# Design review of an antibody Fv against Sulfurisphaera tokodaii GlmS

Target sequence, from glutamine--fructose-6-phosphate aminotransferase (GlmS): VIEEIKNAERVIVIGAGTSYHAGLYFSIELNRLGINSLPVIASEYYNVRSKKGDLVFAISQSGETIDVLQGIRMMRNSGAKIISLTNVIESAIARESDYKIYMRAGPEIGVAATKTFTTQLASILFILSVLKKENLKKMEK

Starting Fv: VH: EVQLVQSGAEVKKPGATVKISCKVSGGTFSSYTIHWVQQAPGKGLEWMGRINPSGGSTYYNQKFKDKATITADKSTDTAYMELSSLRSEDTAVYFCARGTYSGWSAPDYFDYWGQGTLVTVSS VL: DIQMTQSPSSVSASVGDRVTITCKASQGIDSYVAWYQQKPGKAPKLLIYAADSLQSGVPSRFSGSGSGTDFTLTISSLQPEDFATYYCQQYDSYTFGGGTKVEIK

Here is the predicted structure of the unmutated complex.
């Protein structure tokens, strides 16, 4: 997954509702790291023309968000690769993705909606931490 | 397991109307656009138009916009194409085909096809 | 309208031969190209999408290449079941090439 992000010509981050906001944060941080990124509101997926070399990062807790599913289907038609961030093994979005990241919630207590956003952010922060570590290795050369 | 099954062959006189059906099974009907493609005898394929079954919105090849009317019935998972004012040059096999998502924007290709419906127009 | 000029119109070949079919788009279409195989009396079958992506269940002897305006379908070692007509399609606005009939020598 990290290798795919580093090699992508552009990382398109698609999500609905709170997942969009988690994706927006991820996209901003990717751009700060020098990785070209575009955040997309899932219901507006049709405004984006994907291309071969794009990597689509699809955020959906359930893996069944219809606008996200339709968006990744359209974007795959360009040859873009799909990474899913979901909490449901064998969900529709996960099954239709080339690479799958499953969210692991912390303690199993708390309100589902709040826990969903926190879990998404935790997964994103972990990915960012690995990318930052790789960037520091390049500088030491 | 996705199948598209079309209505049978038709023989019509010039000026008549024909309505071809395309029943979709083995998938979620409203999640995928349905397209129609003409193949005249001994000729290639020509895209005619599409429908988004969810809202019923259509988009036509300009060549066929005054010839073809595409509709869908979500209650029966069936798309239809009506050809009006038939002429001998409308003699062809007509295919329905399924896109990969439900939307009005290209790009899309067709992963499943119906068996085709021969329409013969002769006086 | 985007025209797709497909060549050759026919190919006479033997089992085991390498067959190359080309399509040229009248304007840039990125990688929005599909390739279909059609046997007589049958519906087309999807082989390739996104110019070079192999559809599930399609033998690996089929490959696609190209971007922009020039696209190629290659059959690396022709098999008896590969004798058919092949069509390219641009799916930015849905135009098919004229077809290439692959025949036994």
């Amino acid at each position: 997954v990290i290798e795919e992000i580093k090699n992508a010509e552009r990382v398109i981050v698609i999500g609905a509702g709170t997942s969009y906001h988690a994706g927006l944060y991820f996209s901003i941080e990717l751009n700060r790291l020098g990785i070209n990124s575009l955040p997309v509101i899932a219901s507006e997926y049709y405004n984006v023309r994907s291309k071969k070399g794009d990597l689509v990062f699809a955020i959906s807790q359930s893996g069944e968000t219809i606008d996200v599913l339709q968006g990744i289907r359209m974007m795959r038609n360009s040859g873009a690769k799909i990474i899913s961030l979901t909490n449901v093994i064998e969900s529709a979005i996960a099954r239709e993705s080339d690479y799958k990241i499953y969210m692991r919630a912390g303690p199993e207590i708390g309100v589902a909606a709040t826990k969903t956003f926190t879990t998404q952010l935790a997964s994103i922060l972990f990915i960012l931490s690995v990318l930052k570590k790789e960037n520091l290795k390049k500088m030491e050369k | 397991e996705v199948q598209l099954v079309q209505s049978g062959a038709e023989v019509k006189k010039p000026g008549a109307t024909v309505k071809i059906s395309c029943k979709v099974s083995g998938g979620t009907f409203s999640s995928y656009t349905i397209h129609w493609v003409q193949q005249a005898p001994g000729k290639g394929l020509e895209w005619m138009g599409r429908i988004n079954p969810s809202g019923g919105s259509t988009y036509y090849n300009q060549k066929f916009k005054d010839k073809a009317t595409i509709t869908a019935d979500k209650s029966t998972d069936t798309a239809y194409m009506e050809l009006s004012s038939l002429r001998s040059e409308d003699t062809a096999v007509y295919f329905c085909a399924r896109g990969t998502y439900s939307g009005w924007s290209a790009p899309d290709y067709f992963d499943y096809w119906g068996q085709g419906t021969l329409v013969t127009v002769s006086s | 309208d985007i025209q797709m000029t497909q060549s050759p119109s026919s190919v006479s070949a033997s089992v085991g031969d390498r067959v190359t079919i080309t399509c040229k788009a009248s304007q840039g279409i990125d990688s929005y190209v599909a390739w279909y195989q059609q046997k007589p009396g049958k519906a087309p079958k999807l082989l390739i999408y996104a110019a070079d992506s192999l559809q599930s269940g399609v033998p690996s002897r089929f490959s696609g290449s190209g971007s922009g305006t020039d696209f190629t379908l290659t059959i690396s070692s022709l098999q008896p079941e590969d004798f058919a007509t092949y069509y390219c399609q641009q799916y930015d606005s849905y135009t098919f090439g004229g077809g290439t009939k692959v025949e036994i020598k």

The site comprised helical residues Tyr45, Tyr46, Gln70, Arg73, Met74, Arg76, Asn77 and Ser78, with Arg49, Ser50, Lys51, Lys52 and Gly79 in loops. All complex structures described here were predicted, and each effect on binding was computed from them rather than measured.

Antibody residues carry the prefix H: for the heavy chain or L: for the light chain, and target residues carry none. Numbering is sequential along each chain. Each mutant was compared with its parent, the best design at that point.

## 1. Alanine in place of H:Thr33, serine in place of H:Gly103

Against the parent, this mutant's predicted binding was judged about equivalent. Neither residue at H:33, in CDR-H1, made steady contact with the target. In CDR-H3, serine only grazed Tyr45, as glycine had. H:Ala106 gained contact with Met74 without evident benefit, and the parent was kept.

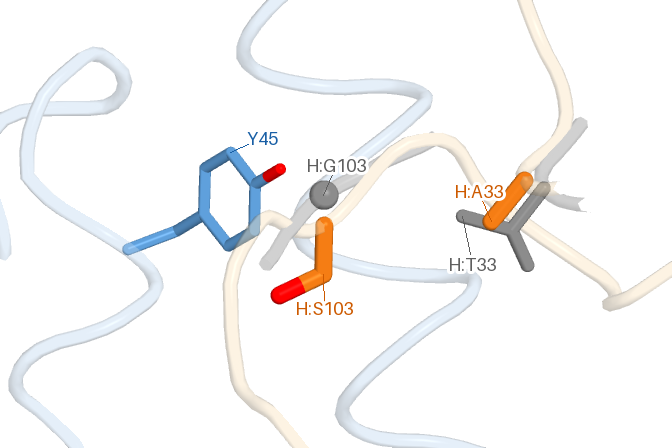
Serine in place of H:Gly103 and alanine in place of H:Thr33, shown with Tyr45, with old side chains gray, new ones orange and target residues blue. Only one of the repeated predictions is pictured each time, with dashes for its possible hydrogen bonds; the text follows the consensus of the predictions, so the two can differ.

## 2. Serine in place of both H:Tyr109 and L:Tyr91

The model indicated impaired binding. Both tyrosines, in CDR-H3 and CDR-L3 respectively, had lain against Asn77, and L:Tyr91 had also hydrogen-bonded to its backbone. Neither serine held a contact, and the binding pose changed. Serine was probably too short to enclose Asn77, although the two losses could not be separated. The parent stayed.

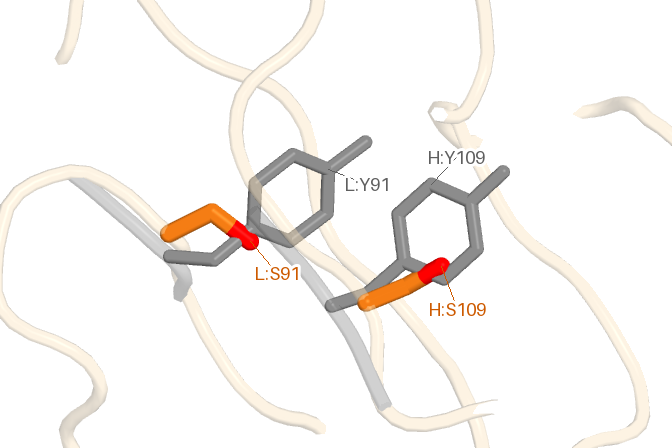
Serine in place of L:Tyr91 and H:Tyr109, with the parent overlaid on the new pose.

## 3. Tyrosine in place of H:Ser31, glutamate in place of L:Asp92

On this prediction, the pair would weaken binding. H:Tyr31 in CDR-H1 kept the backbone hydrogen bond to Gln70 and reached Ile66, while L:Glu92 in CDR-L3 preserved the salt bridge to Arg49. Elsewhere, H:Ala106 met Met74 and L:Ser31 met Lys52, but H:Trp104 lost its packing against Tyr46. That aromatic contact may have outweighed the gains. Both mutations were dropped.

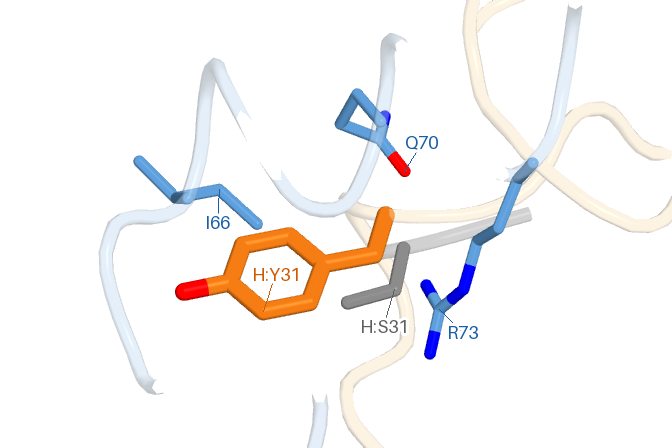
Tyrosine in place of H:Ser31, with Ile66, Gln70 and Arg73.

## 4. Alanine in place of H:Thr33, valine in place of H:Ser105

This mutant was expected to bind more tightly than the parent. H:Ser105 in CDR-H3 had brushed Tyr46, whereas neither new residue steadily touched the target. Nearby, H:Pro107 settled against Met74. Valine's branched side chain may have reshaped the loop to favor that nonpolar contact, but neither mutation was tested alone. The mutant became the parent.

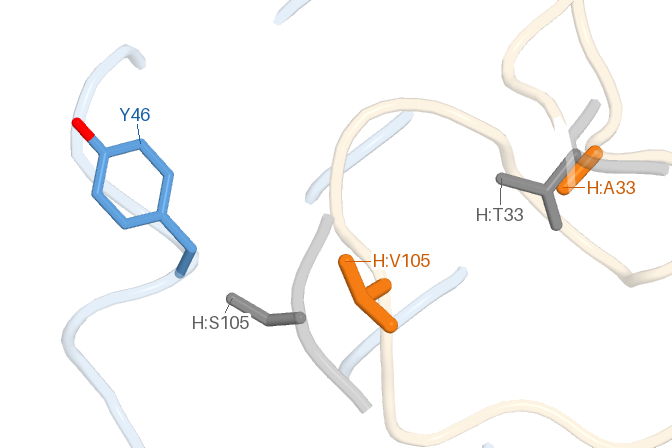
Valine in place of H:Ser105 and alanine in place of H:Thr33, with Tyr46.

## 5. Threonine in place of H:Val105, tryptophan in place of H:Tyr109

Predicted affinity after these mutations was greatly reduced. The Fv could not be placed reliably, so its new contacts were unknown. In the parent, H:Val105 had no steady contact while H:Tyr109 rested on Asn77, making the bulkier indole the likelier cause. Neither change was retained.

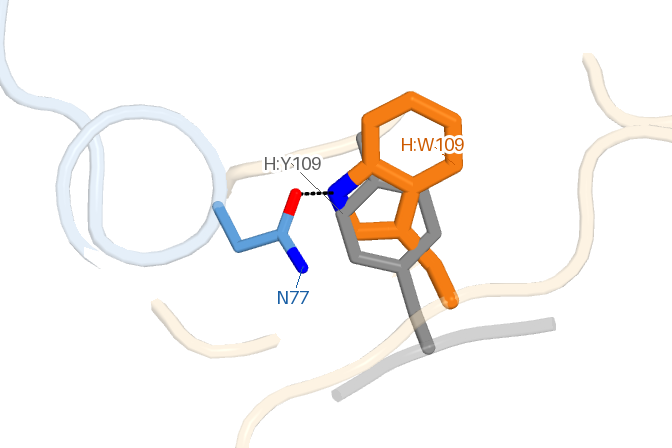
Tryptophan in place of H:Tyr109, with Asn77.

## 6. Threonine in place of both H:Ser102 and H:Val105

As modelled, these CDR-H3 mutations appeared to leave binding essentially unaffected. H:Thr102 kept the backbone hydrogen bond to Gln70 and added side-chain bonds to Tyr45 and Gln70. Such bonds replace ones to water, which may explain the lack of gain. H:Thr105 made no steady contact, and its tolerance here pointed further toward tryptophan as the problem in mutant 5. The parent was unchanged.

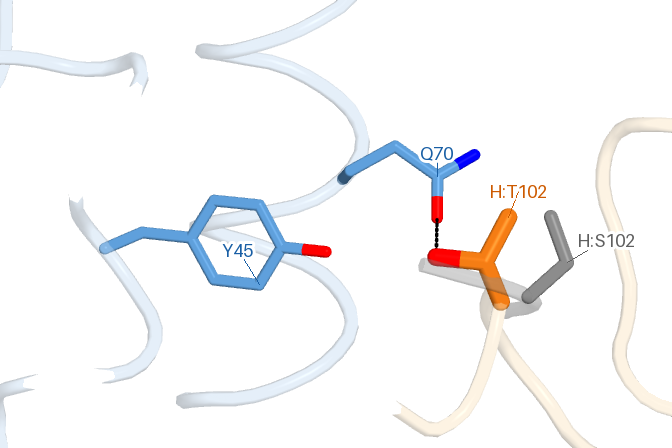
Threonine in place of H:Ser102, with Tyr45 and Gln70.

## 7. Serine in place of H:Tyr109, glutamate in place of L:Asp30, leucine in place of L:Tyr32

Computed binding was judged far worse than the parent's, and no dependable pose emerged. In the parent's CDR-L1, L:Asp30 had paired with Arg49, while L:Tyr32 had lain across Arg49, Asn77 and Ser78 and hydrogen-bonded to the Ser50 backbone. Leucine offered neither ring nor hydroxyl. With H:Tyr109 also gone, Asn77 probably lost much of its cover, though no single mutation could be blamed. All were discarded.

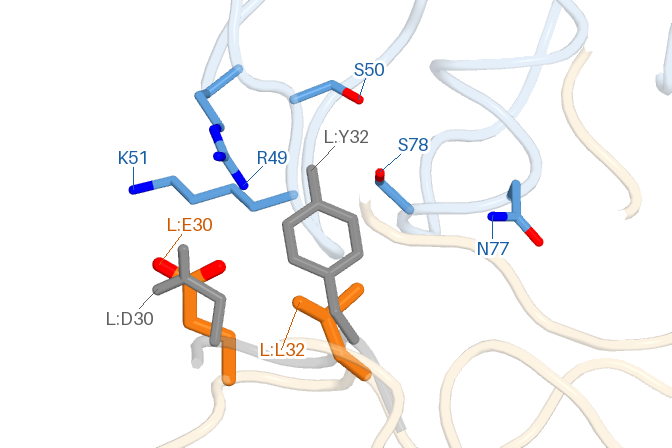
Leucine in place of L:Tyr32 and glutamate in place of L:Asp30, with Arg49, Ser50, Lys51, Asn77 and Ser78.

## 8. Tyrosine in place of H:Trp104, threonine in place of H:Val105, serine in place of H:Ala106

The model returned slightly improved binding. H:Tyr104 leaned on Tyr46 as tryptophan had, so a smaller aromatic ring seemed sufficient. Positions H:105 and H:106 had no steady contact before or after. This stretch of CDR-H3 became more polar, but the contacts did not explain the gain. All three mutations were carried forward.

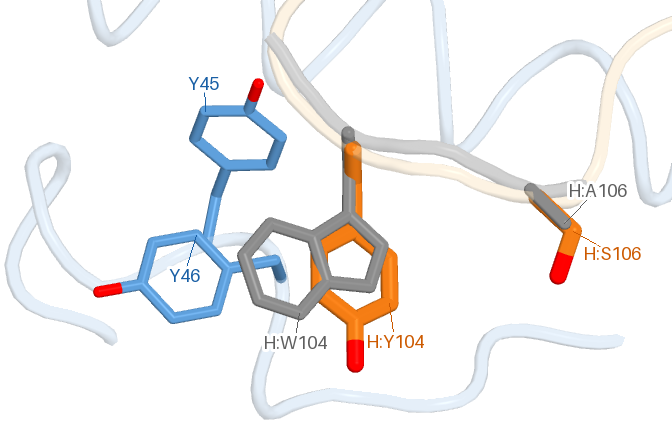
Tyrosine in place of H:Trp104 and serine in place of H:Ala106, with Tyr45 and Tyr46.

## 9. Alanine in place of H:Ser106, serine in place of L:Gly28, aspartate in place of L:Ser93

By this prediction, binding would be little different. None of the original residues had steadily engaged the target, and among their replacements only H:Ala106 reached it, skimming Met74. L:Asp30 picked up a contact with Lys51. These changes were apparently too peripheral to matter, and the parent remained.

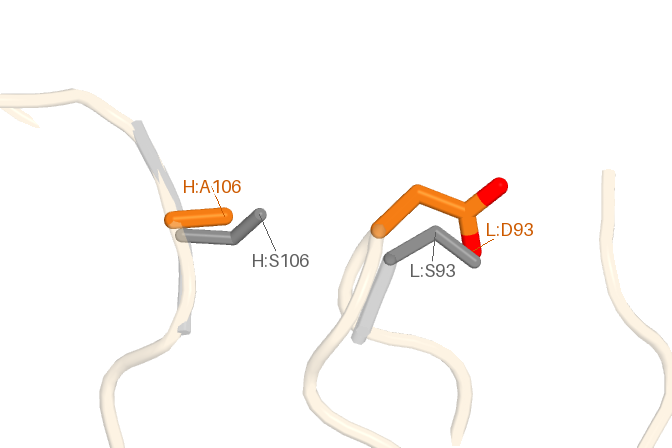
Alanine in place of H:Ser106 and aspartate in place of L:Ser93.

## 10. Asparagine in place of H:Ser31, alanine in place of H:Ser106

The mutant was expected to bind about as well as the parent. H:Asn31 preserved the backbone hydrogen bond to Gln70, which needed no particular side chain, and H:Ala106 again brushed Met74. H:Tyr101 lost contact with Arg73, and H:Ser102 and H:Gly103 lost their backbone bonds to Gln70. Why these losses cost so little was unclear. The parent was kept.

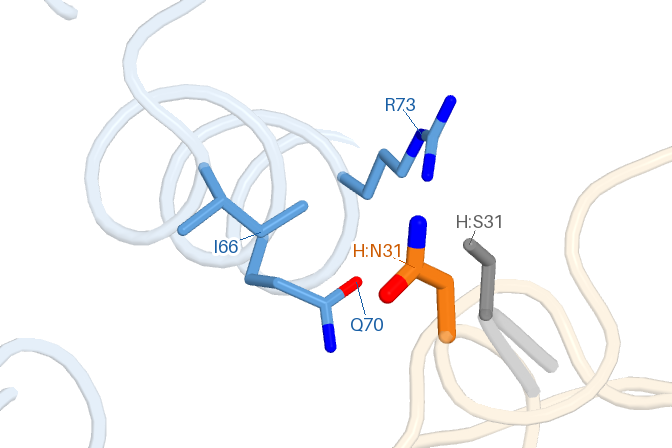
Asparagine in place of H:Ser31, with Ile66, Gln70 and Arg73.

## 11. Methionine in place of H:Gly103, leucine in place of both H:Tyr109 and L:Ile29

Computed affinity fell sharply, and the pose was too uncertain to interpret. In the parent, the H:Gly103 backbone had bonded to Gln70, H:Tyr109 had covered Asn77, and L:Ile29 had only grazed Arg49. Methionine may have crowded CDR-H3, or leucine may have been a poor substitute for the flat ring beside Asn77. The mutant was set aside.

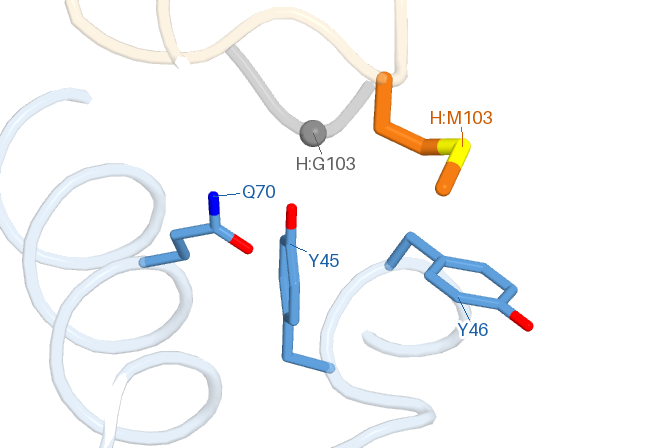
Methionine in place of H:Gly103, with Tyr45, Tyr46 and Gln70.

## 12. Serine in place of H:Tyr59, arginine in place of L:Lys24, leucine in place of L:Val33, aspartate in place of both L:Ser53 and L:Ser93

Modelled together, these mutations appeared to enhance binding slightly. None of the old residues had a steady target contact, and only L:Asp53 gained one, joining its CDR-L2 neighbor L:Asp52 in salt-bridging Lys52. Added negative charge beside this basic loop was a plausible cause, though it was not isolated. All five mutations entered the parent.

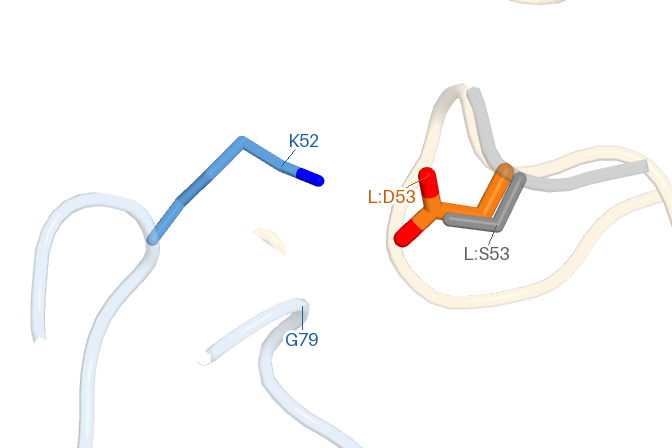
Aspartate in place of L:Ser53, with Lys52 and Gly79.

## 13. Tryptophan in place of H:Pro107

Set against the parent, predicted binding was judged roughly equivalent. Tryptophan kept proline's Met74 contact and backbone hydrogen bond to Asn77, and extended to Val48 and Arg49. Hydrogen bonds formed from H:Ser102 to Tyr45 and from H:Asp108 to Asn77. However, H:Ser102 lost its side-chain bond to Gln70, and H:Gly103 its backbone bonds to Tyr45 and Gln70. Gains and losses along CDR-H3 seemingly cancelled, and proline stayed.

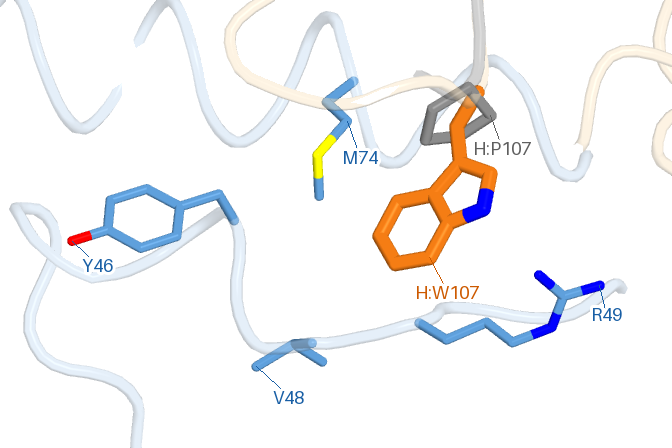
Tryptophan in place of H:Pro107, with Tyr46, Val48, Arg49 and Met74.

## 14. Glutamine in place of H:Tyr101

The model showed severely impaired binding. This CDR-H3 tyrosine had nestled among Tyr45, Arg73 and Met74, whereas glutamine made only glancing contact with Arg73, Met74 and Asn77. H:Ser31 and H:Ser102 also lost their hydrogen bonds to Gln70, and new packing between H:Pro107 and Asn77 did not compensate. The ring probably both filled this surface and positioned the surrounding loops. Tyrosine was retained.

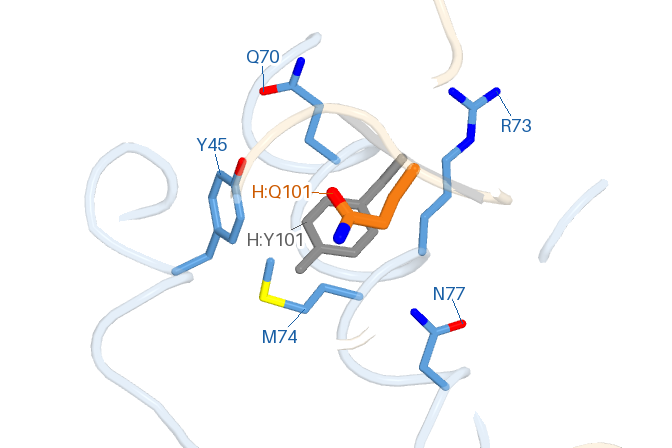
Glutamine in place of H:Tyr101, with Tyr45, Gln70, Arg73, Met74 and Asn77.

## The final design and what the predictions favored

The best design was mutant 12: VH: EVQLVQSGAEVKKPGATVKISCKVSGGTFSSYAIHWVQQAPGKGLEWMGRINPSGGSTSYNQKFKDKATITADKSTDTAYMELSSLRSEDTAVYFCARGTYSGYTSPDYFDYWGQGTLVTVSS VL: DIQMTQSPSSVSASVGDRVTITCRASQGIDSYLAWYQQKPGKAPKLLIYAADDLQSGVPSRFSGSGSGTDFTLTISSLQPEDFATYYCQQYDDYTFGGGTKVEIK

It combined H:Ala33, H:Ser59, H:Tyr104, H:Thr105, H:Ser106, L:Arg24, L:Leu33, L:Asp53 and L:Asp93. Its interface was modelled with confidence, and its predicted binding was far better than that of the starting Fv.

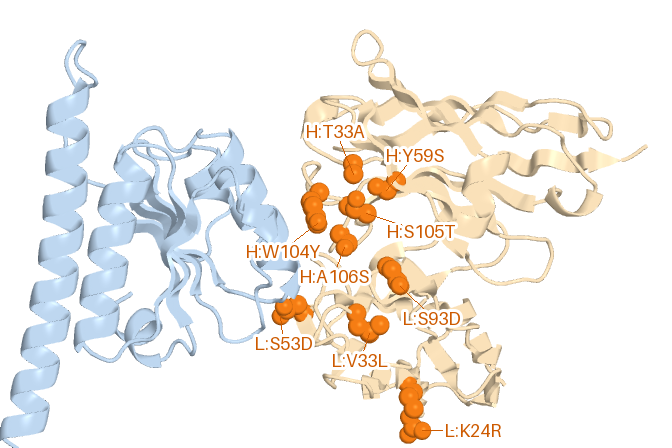
The final complex, with the target pale blue, the binder pale orange and side chains that differ from the start as orange spheres.

The predictions favored aromatic side chains against the target's helices. The clearest case was H:Tyr101 on Tyr45, Arg73 and Met74, while either tyrosine or tryptophan at H:104 served against Tyr46. They also favored keeping H:Tyr109, L:Tyr32 and L:Tyr91 around Asn77. Every mutant that replaced one of these three fared worse, although each carried more than one mutation.

The basic loop was best matched by acidic residues, with L:Asp30 and L:Asp92 at Arg49, and L:Asp52 and L:Asp53 at Lys52. Hydrogen bonds completed the interface, from H:Tyr32 to Arg73, from H:Thr100 to Asn77, and from the backbones of H:31, H:102 and H:103 to Gln70. Small residues suited H:102 and H:103, while H:105 to H:107 allowed more variety, including proline or tryptophan at H:107 against Met74.

The predictions argued against trading the interface tyrosines for small or nonaromatic residues. Less certainly, they also disfavored added bulk at H:31, H:103 or H:109 and longer acidic side chains at L:30 or L:92, all of which were tried only in combination.